Changes to an antibody Fv against a maleylpyruvate isomerase domain protein

Target, a mycothiol-dependent maleylpyruvate isomerase metal-binding domain-containing protein from Actinomycetes: MAHLTELHGTAMGEFDRRVREVKLTDWALPTPCADWDVHDLVNHLTTEQLWVPLLLGGARVEEVGDRLDGDNLGEEPITTWEVASREARTAWLAPSSLESTVHLSFGDAPAELYLWQMTFDLTVHAWDLARALGTDERLDPDLVKEVHAWLSDQDLGPGPMFGAPVEVGPDASPQDRLIARTGRTP

Starting Fv: VH: QVQLQESGPGLVKPSETLSLTCTVSGGSIKDHYWNWIRQPPGKGLEWIGYVFGSTIKNYNPSLKSRVSVSVDTSKNQFSLNLGSVTAADTAVYYCARNLSKATPERKGGLLLPAVYWGQGTLVTVSS VL: QSALTQPASVSGSPGQSITISCTGTSSNIGGNNYVSWYQQHPGKAPKLMIYDVSYRPSGVSNRFSGSKSGNTASLTISGLQAEDEADYYCSSYTDSNNAVFGGGTKLTVL

Predicted structure:
Amino acid sequence: MAHLTELHGTAMGEFDRRVREVKLTDWALPTPCADWDVHDLVNHLTTEQLWVPLLLGGARVEEVGDRLDGDNLGEEPITTWEVASREARTAWLAPSSLESTVHLSFGDAPAELYLWQMTFDLTVHAWDLARALGTDERLDPDLVKEVHAWLSDQDLGPGPMFGAPVEVGPDASPQDRLIARTGRTP
Amino acid sequence: QVQLQESGPGLVKPSETLSLTCTVSGGSIKDHYWNWIRQPPGKGLEWIGYVFGSTIKNYNPSLKSRVSVSVDTSKNQFSLNLGSVTAADTAVYYCARNLSKATPERKGGLLLPAVYWGQGTLVTVSS
Amino acid sequence: QSALTQPASVSGSPGQSITISCTGTSSNIGGNNYVSWYQQHPGKAPKLMIYDVSYRPSGVSNRFSGSKSGNTASLTISGLQAEDEADYYCSSYTDSNNAVFGGGTKLTVL
Repeated sequence: MAHLTELHGTAMGEFDRRVREVKLTDWALPTPCADWDVHDLVNHLTTEQLWVPLLLGGARVEEVGDRLDGDNLGEEPITTWEVASREARTAWLAPSSLESTVHLSFGDAPAELYLWQMTFDLTVHAWDLARALGTDERLDPDLVKEVHAWLSDQDLGPGPMFGAPVEVGPDASPQDRLIARTGRTP
Repeated sequence: QVQLQESGPGLVKPSETLSLTCTVSGGSIKDHYWNWIRQPPGKGLEWIGYVFGSTIKNYNPSLKSRVSVSVDTSKNQFSLNLGSVTAADTAVYYCARNLSKATPERKGGLLLPAVYWGQGTLVTVSS
Repeated sequence: QSALTQPASVSGSPGQSITISCTGTSSNIGGNNYVSWYQQHPGKAPKLMIYDVSYRPSGVSNRFSGSKSGNTASLTISGLQAEDEADYYCSSYTDSNNAVFGGGTKLTVL
């Protein structure tokens, strides 16, 4: 449990440092996520952070309804991300948070699974944001290793953020293998 | 690739307990929904119940008073106990794992269906 | 006494399209409930063909498609082939997260 919360912190840091690199002219740049520009990508992750305290507090998706639909970034997007991410991290670090059951869209699950999902989402989208901005794409090697190992036991189906795995050569780096597994070209 | 295999007695006497075990290989039992489903000969499929970890369980209301499902993570197995059986409980019994998701999507269905199935094992309830 | 109603049998000729219906209620089909479809050949375990109403798992032919309208879900098989002869089951989760199956439909390819 302490290890996963540390991995989550590392993943949060990887995405956060790229958010802080977004310049005023960058928000409309395309990303590796089809149909998403940088604003859409940052809004997605910010919205996911806003969900964390609600779900860890026992809320059901239908009780929240559409309150978090649409644009949650507003006129101060970097500040909005920073506040949302800090509040989500605080909720994860609260005593007994990982002992709870959360009500996810696909059913009830242990909060530990939800934390893995958030860690994976932050990790891959940190790469997406770096690619879109043309900045440093390198992720923490231990984070890459652990996320890839966890992902080996999950089903990735086609969807807006994931495609069919891309082939890589026998000498591909661990990061390239993870990124290719998600349907992205490293 | 994950594979599932049912095991247990093929013959159970009326009023006794039917006990089956599903052994999971090629994947972890953790963090997935694991089901028992049965099919009486010549008839349709009937869901018995699922388990996720040690605490998240749900059972078919028509069987709930007689059924329990458990997980043994050290053996990578999960098990079915169905008490007080009658001839009506004669069926092929399947274990199955649901599809999983790597992200916490907010739209779409609540639970994903079973995708990996064992081969099934016939259990006959007879004196 | 299945919670979901399917026709007992359907038949078609090679190359034709056929549709199998699955009718329930607002609590198991018509609401936010997503429907799955299974194919089962004799002596074999069911195979997932369609999930979440219309999605195909990897390795399932695009001849199989699914849809839902009101309290009725439908599986359509186009370009019917002899190997499609099997039993087909619909399934959903109720609002209480109970899995339910239809009674099954035997597809005969003539």

Fv residues carry H: for the heavy chain or L: for the light chain and are numbered sequentially along each chain. Target residues have no prefix. All structures are computed, and whether a change helps or hurts binding is a prediction that no experiment has checked.

The site combines helical residues, including W51, L113, Y114, Q117 and F120, with a stretch from S105 to P110 and an acidic segment around D153 and D155. CDR-H3 makes most of the starting contacts, while CDR-H1 reaches D108 and D153 and CDR-H2 rests around P110. Each design is built on and compared with the reference, the best design so far, which at first is the starting Fv.

Design 1 is H:S28A+H:K107F. H:S28 hydrogen-bonds to D153 through its backbone, and H:K107 grazes S105. The design is predicted to bind far worse. It has no reliable pose, so the cause is uncertain. Alanine retains the backbone group that makes the bond, which casts more suspicion on replacing a flexible, charged lysine with an aromatic ring.

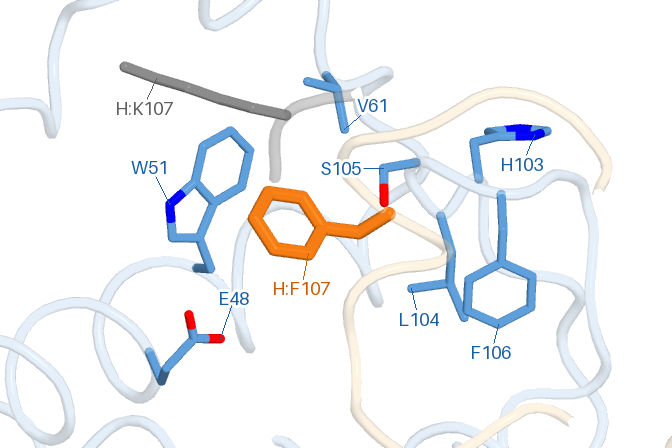
H:K107F laid onto the reference pose, with the old side chain gray, the new one orange, and target residues including W51 and S105 blue. Throughout, dashed lines are the polar contacts of just the one model drawn; the description keeps to bonds found in a majority of the models.

Design 2 is H:P104A+H:R106L. H:P104 rests against Y114 and Q117, while H:R106 forms a salt bridge with E48, lies against W51 and hydrogen-bonds to Y114. The pair is predicted to impair binding severely. The pose shifts, H:A104 keeps only Q117, and H:L106 moves to Q117 and W150. Losing both the proline's rigidity and the hold on the W51 region probably unseats the loop.

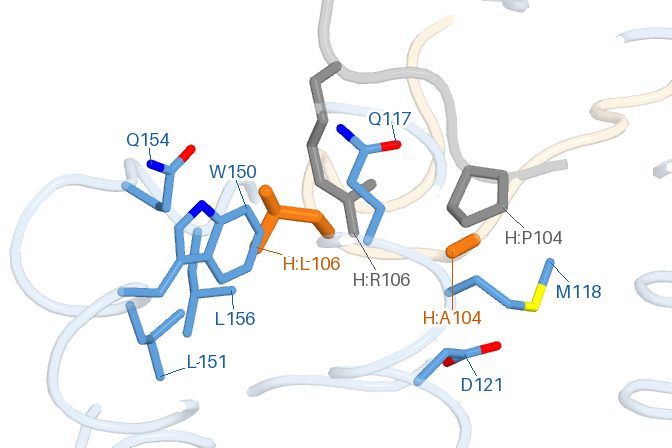
H:P104A+H:R106L near Q117, M118 and W150, with the reference laid onto the new pose.

Design 3, H:G27P+H:Y116A, alters residues that lightly touch D153 and D155, respectively. Predicted binding is about the same. H:P27 settles against D153, H:A116 has no lasting contact, and H:S100 loses hydrogen bonds to D155. The gain and loss may offset each other, and neither change is kept.

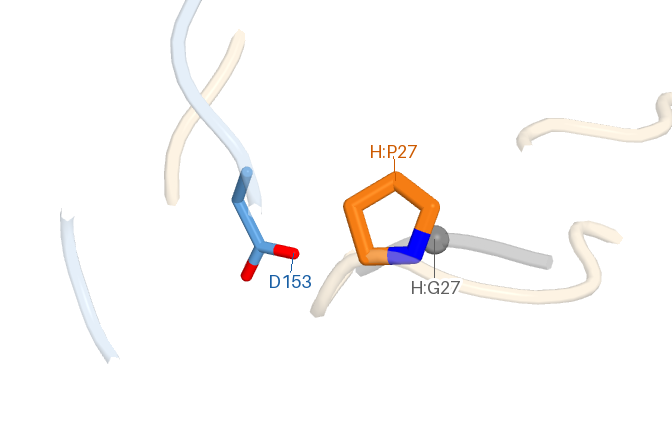
H:G27P beside D153.

Design 4 is H:A102N+H:P104T. H:A102 sits against F120 and W150, and H:P104 against Y114 and Q117. This Fv is predicted to bind much worse and cannot be placed with confidence. Polar side chains may be costly to bury among these aromatic rings, and the proline's constraint is again removed, but the two effects cannot be separated.

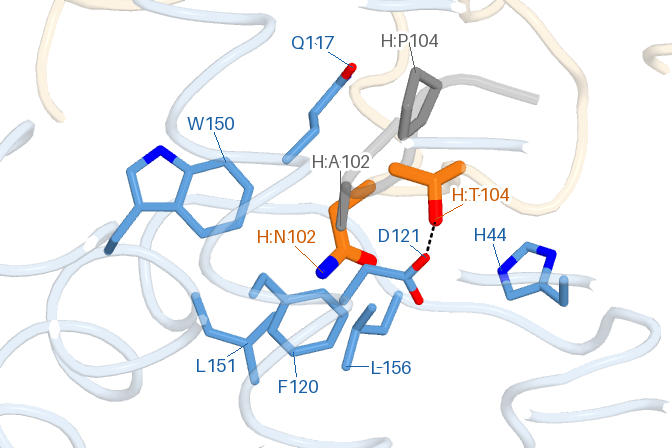
H:A102N+H:P104T with Q117, F120 and W150.

Design 5, H:F52H+H:I56Y, is in CDR-H2, where H:F52 covers P110 and L113 and H:I56 lies along D108, A109 and P110. The changes are predicted to impair binding greatly, and no dependable pose emerges. Histidine is more polar than phenylalanine and tyrosine is bulkier than isoleucine, so either could spoil a close nonpolar fit.

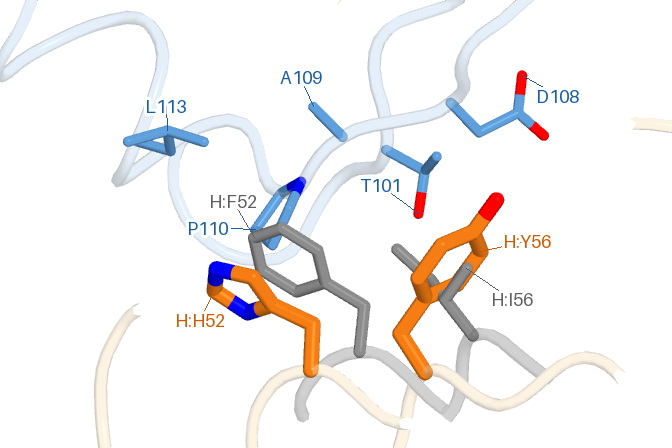
H:F52H+H:I56Y with D108, A109, P110 and L113.

Design 6 is H:N98Y+H:K107Q. H:N98 only brushes D155, as H:K107 does S105. The design is predicted to bind worse. H:Y98 stays marginal and H:Q107 holds no steady contact. L:Y51 and L:Y55 reach P158 and G159, but H:S100 loses its bond to the D155 backbone, H:T103 leaves F120, and the salt bridge from H:R106 to E48 breaks. Residues with little contact of their own apparently help position the rest of CDR-H3.

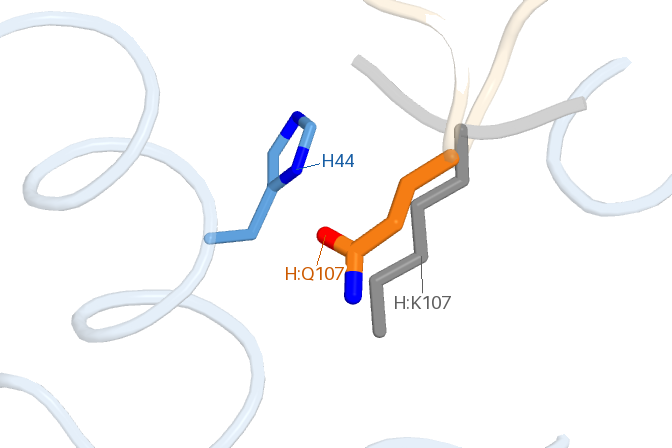
H:K107Q and target residue H44, with the reference laid onto the new pose.

Design 7 is H:S100G+H:L110I. H:S100 hydrogen-bonds to both the side chain and backbone of D155, and H:L110 skims S105 and F106. The variant is predicted to bind far worse, with no trustworthy pose. Glycine removes the hydroxyl and loosens the backbone, a plausible cause, although the beta-branched isoleucine may also disturb the loop.

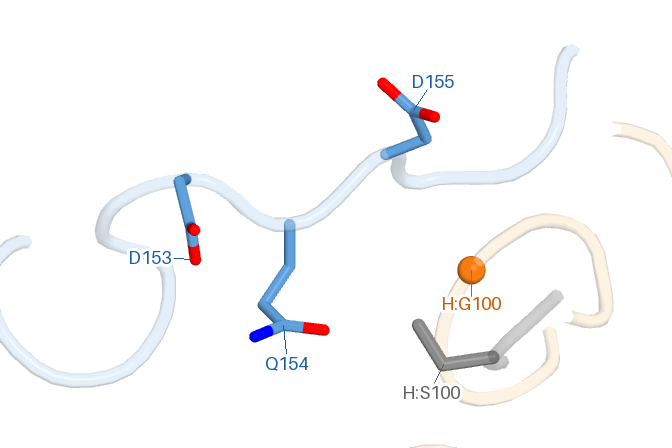
H:S100G beside D153, Q154 and D155.

Design 8 is H:S28N+H:I56V. The H:S28 backbone bonds to D153, and H:I56 contacts D108 through P110. Binding is predicted to be essentially unchanged. H:N28 only just reaches D153, while H:V56 keeps the same partners as isoleucine. The bond from H:S28 thus seems dispensable, and a smaller branched side chain appears adequate at H:56. The starting Fv remains the reference.

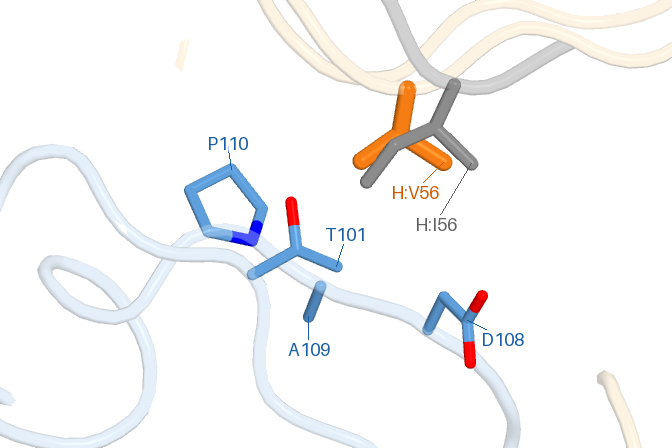
H:I56V with T101, D108, A109 and P110.

Design 9 is H:Y33W+H:R97M. H:Y33 hydrogen-bonds to the D108 backbone, and H:R97 forms a salt bridge with D155. Together they are predicted to impair binding. H:W33 keeps the bond and adds A109, while H:M97 meets L156 in a shifted pose. Other contacts form, but H:H32, H:L99 and H:S100 lose interactions with D153 and D155. The arginine's charge probably helps hold this acidic segment in register.

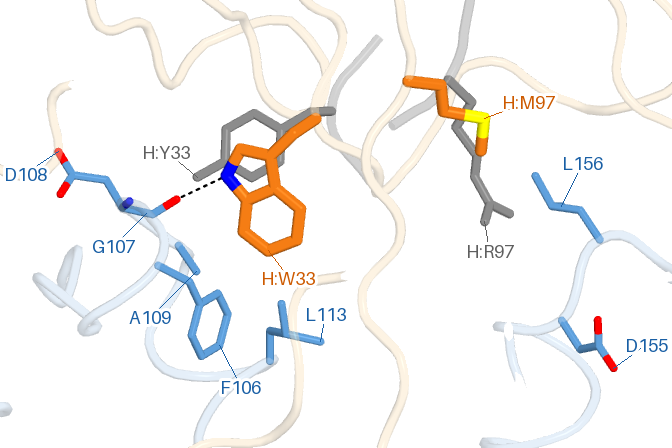
H:Y33W+H:R97M with D108, A109, D155 and L156.

Design 10 is H:T103F+H:G108K. H:T103 lies against F120 and F162, and H:G108 has no steady partner. This design is predicted to bind better. H:F103 rests on F162, H:K108 grazes E62, and H:L111 loses G107. Contact between aromatic rings is a likely contributor, though a lysine near the acidic E62 may also help. Design 10 becomes the reference.

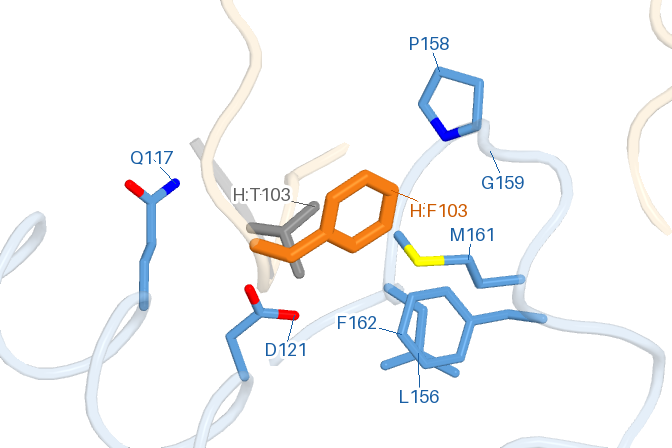
H:T103F among L156, P158, M161 and F162.

Design 11 is H:S28R+L:Y51M. H:S28 has its backbone bond to D153, and the framework residue L:Y51 lightly touches G157 and P158. The Fv is predicted to bind about as well as the reference. H:R28 preserves the bond, L:M51 leans on P158, and further contacts appear, including a salt bridge from H:K30 to E112. These gains do not explain the flat result. Neither change is carried forward.

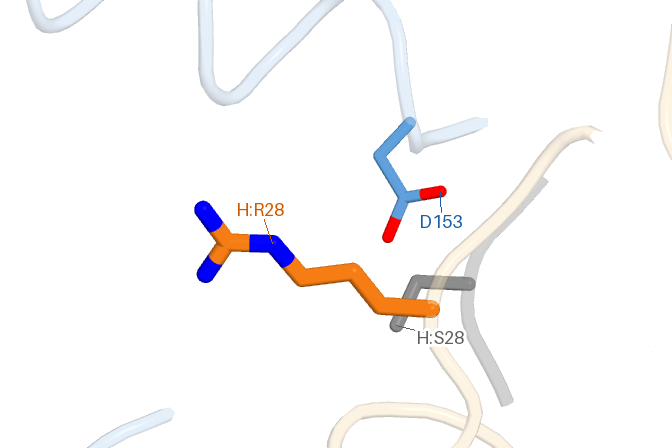
H:S28R beside D153.

Design 12 is H:R106P+H:L110F. H:R106 engages E48, W51 and Y114, while H:L110 sits at the fringe of S105 and F106. The pair is predicted to improve binding. H:P106 gives up the salt bridge but fits against W51 and L55, and its backbone bonds to that of S105. H:F110 only brushes F106. The neighbouring H:K107 now lies on W51, bonds to the G65 backbone and forms a salt bridge with D69. Proline may fix a turn that presents this lysine, though its effect is not isolated. Both changes join the reference.

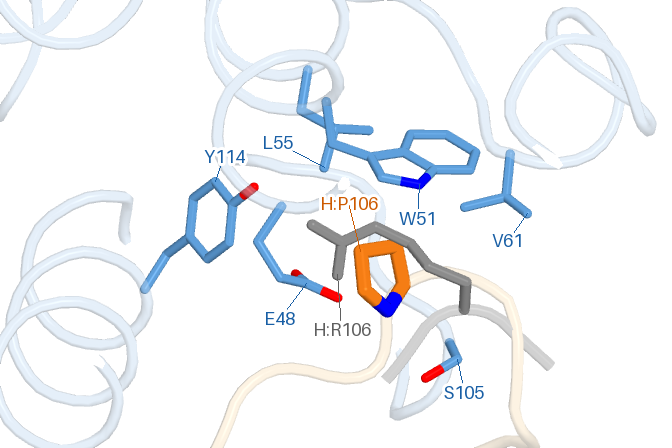
H:R106P with E48, W51, L55, S105 and Y114.

Design 13, L:S96N+L:N97G, is in CDR-L3. L:S96 has no stable contact, and L:N97 just reaches G107. The design is predicted to bind better. L:N96 still lacks a partner and L:G97 only skims F106 and G107. Elsewhere H:F110 gains Y114, and L:N32 meets F106 as H:L111 leaves it. The benefit is probably indirect, perhaps because glycine gives nearby loops room to settle. This is the new reference.

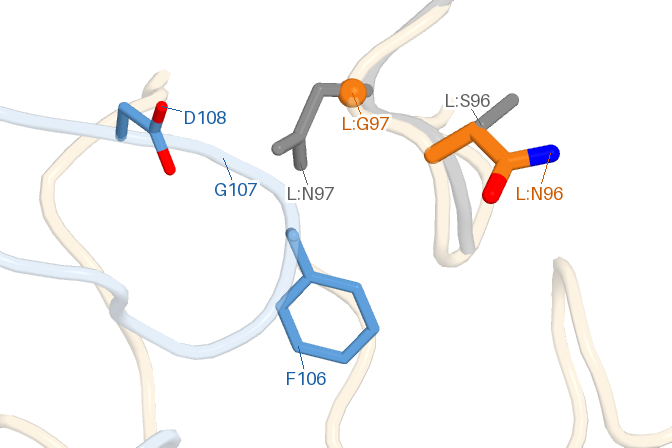
L:S96N+L:N97G near F106, G107 and D108.

Design 14 is H:L99W+H:F103L. H:L99 lies against D155, and H:F103 against P158 and F162. These changes are predicted to impair binding sharply. H:W99 still meets D155, and H:L103 touches F120, D121, M161 and F162, so the contacts alone do not account for the drop. Tryptophan may crowd the base of the loop, or leucine may be a poor substitute for a flat ring beside P158 and F162.

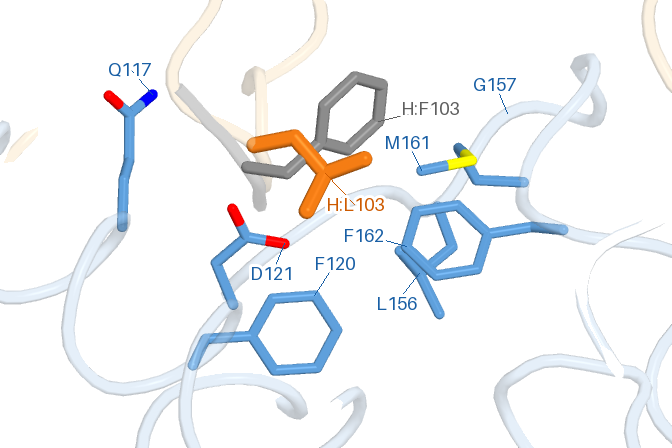
H:F103L with F120, D121, M161 and F162.

Design 15 is H:S28H+H:A102Y. H:S28 bonds to D153, while H:A102 nestles against F120, W150 and L156 and makes backbone hydrogen bonds with D155 and L156. The variant is predicted to bind worse. H:H28 loses steady contact, and H:Y102 lies among Q117, F120, D121 and F162, hydrogen-bonding to D121. H:S100 and H:K101 gain other contacts, but the serine's side-chain bonds to Q154 and D155 disappear. Tyrosine seems too large for the alanine's niche and probably displaces its neighbours.

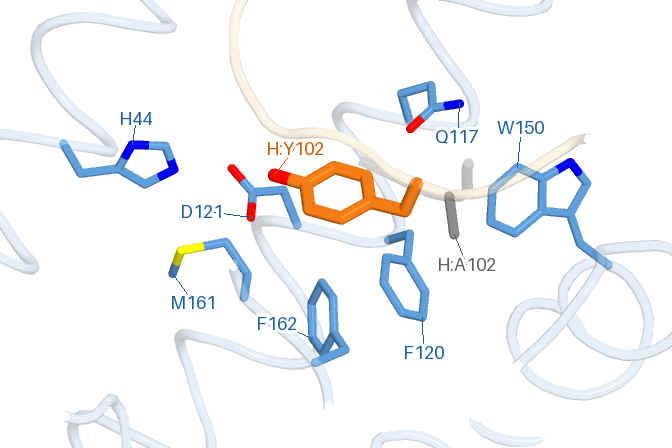
H:A102Y with Q117, F120, D121, W150 and F162.

Design 16 is H:F103T+H:P106F. H:F103 contacts P158 and F162, and H:P106 contacts W51, L55 and the S105 backbone. The combination is predicted to impair binding. H:T103 bonds to Q117 through its backbone, and H:F106 lies among E48, Y114, Q117, M118 and D121. H:K107 and H:H32 lose their bonds to the backbones of G65 and D153, respectively. The new contacts apparently cannot make up for leaving the F162 and W51 patches.

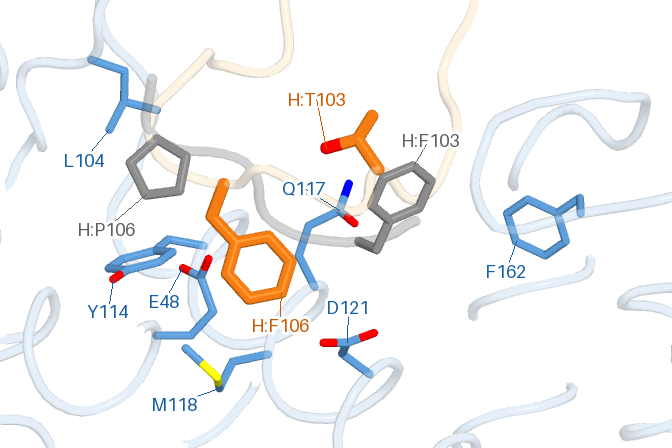
H:F103T+H:P106F with E48, Y114, Q117, M118 and F162.

The best design overall is design 13, which is predicted to bind far better than the starting Fv and has a confidently modelled interface. It carries H:T103F+H:R106P+H:G108K+H:L110F+L:S96N+L:N97G.

Final Fv: VH: QVQLQESGPGLVKPSETLSLTCTVSGGSIKDHYWNWIRQPPGKGLEWIGYVFGSTIKNYNPSLKSRVSVSVDTSKNQFSLNLGSVTAADTAVYYCARNLSKAFPEPKKGFLLPAVYWGQGTLVTVSS VL: QSALTQPASVSGSPGQSITISCTGTSSNIGGNNYVSWYQQHPGKAPKLMIYDVSYRPSGVSNRFSGSKSGNTASLTISGLQAEDEADYYCSSYTDNGNAVFGGGTKLTVL

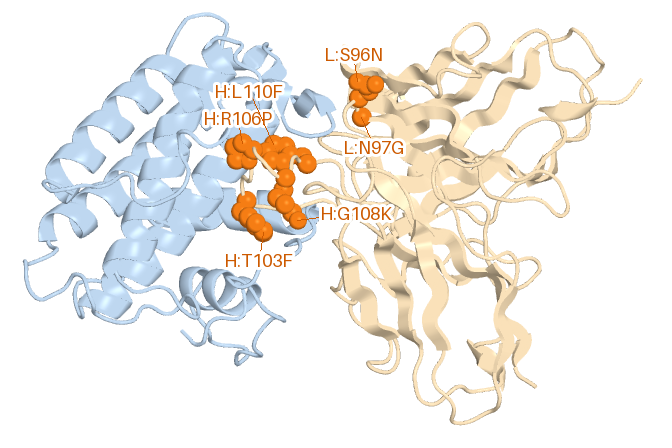
The final complex, with the target pale blue, the Fv pale orange, and side chains that differ from the start as orange spheres.

The predictions favor a binder whose CDR-H3 joins a polar hold on the acidic segment to well-fitted nonpolar contacts. The polar hold comes from a positive charge at H:97 and a hydroxyl at H:100, both directed at D155, together with H:H32 on D153. The nonpolar fit uses a small residue at H:102 against F120 and W150, an aromatic ring at H:103 against P158 and F162, and prolines at H:104 and H:106, facing Y114 and W51. In the final model, lysine at H:107 reaches D69, and phenylalanine at H:110 lies among L104, L113 and Y114. Outside CDR-H3, the favored arrangement has tyrosine at H:33, phenylalanine at H:52, isoleucine or valine at H:56, and asparagine and glycine at L:96 and L:97, while H:28 appears tolerant.

The predictions disfavor larger or polar residues at H:102, removal of either proline, replacement of H:F103 or H:K107, and added bulk at H:98 or H:99. They also disfavor stripping the charge from H:97 or the hydroxyl from H:100. Because the changes come in pairs, each preference at a single position is an inference. Across these designs, new contacts seem to help predicted binding only when the rest of CDR-H3 stays well seated.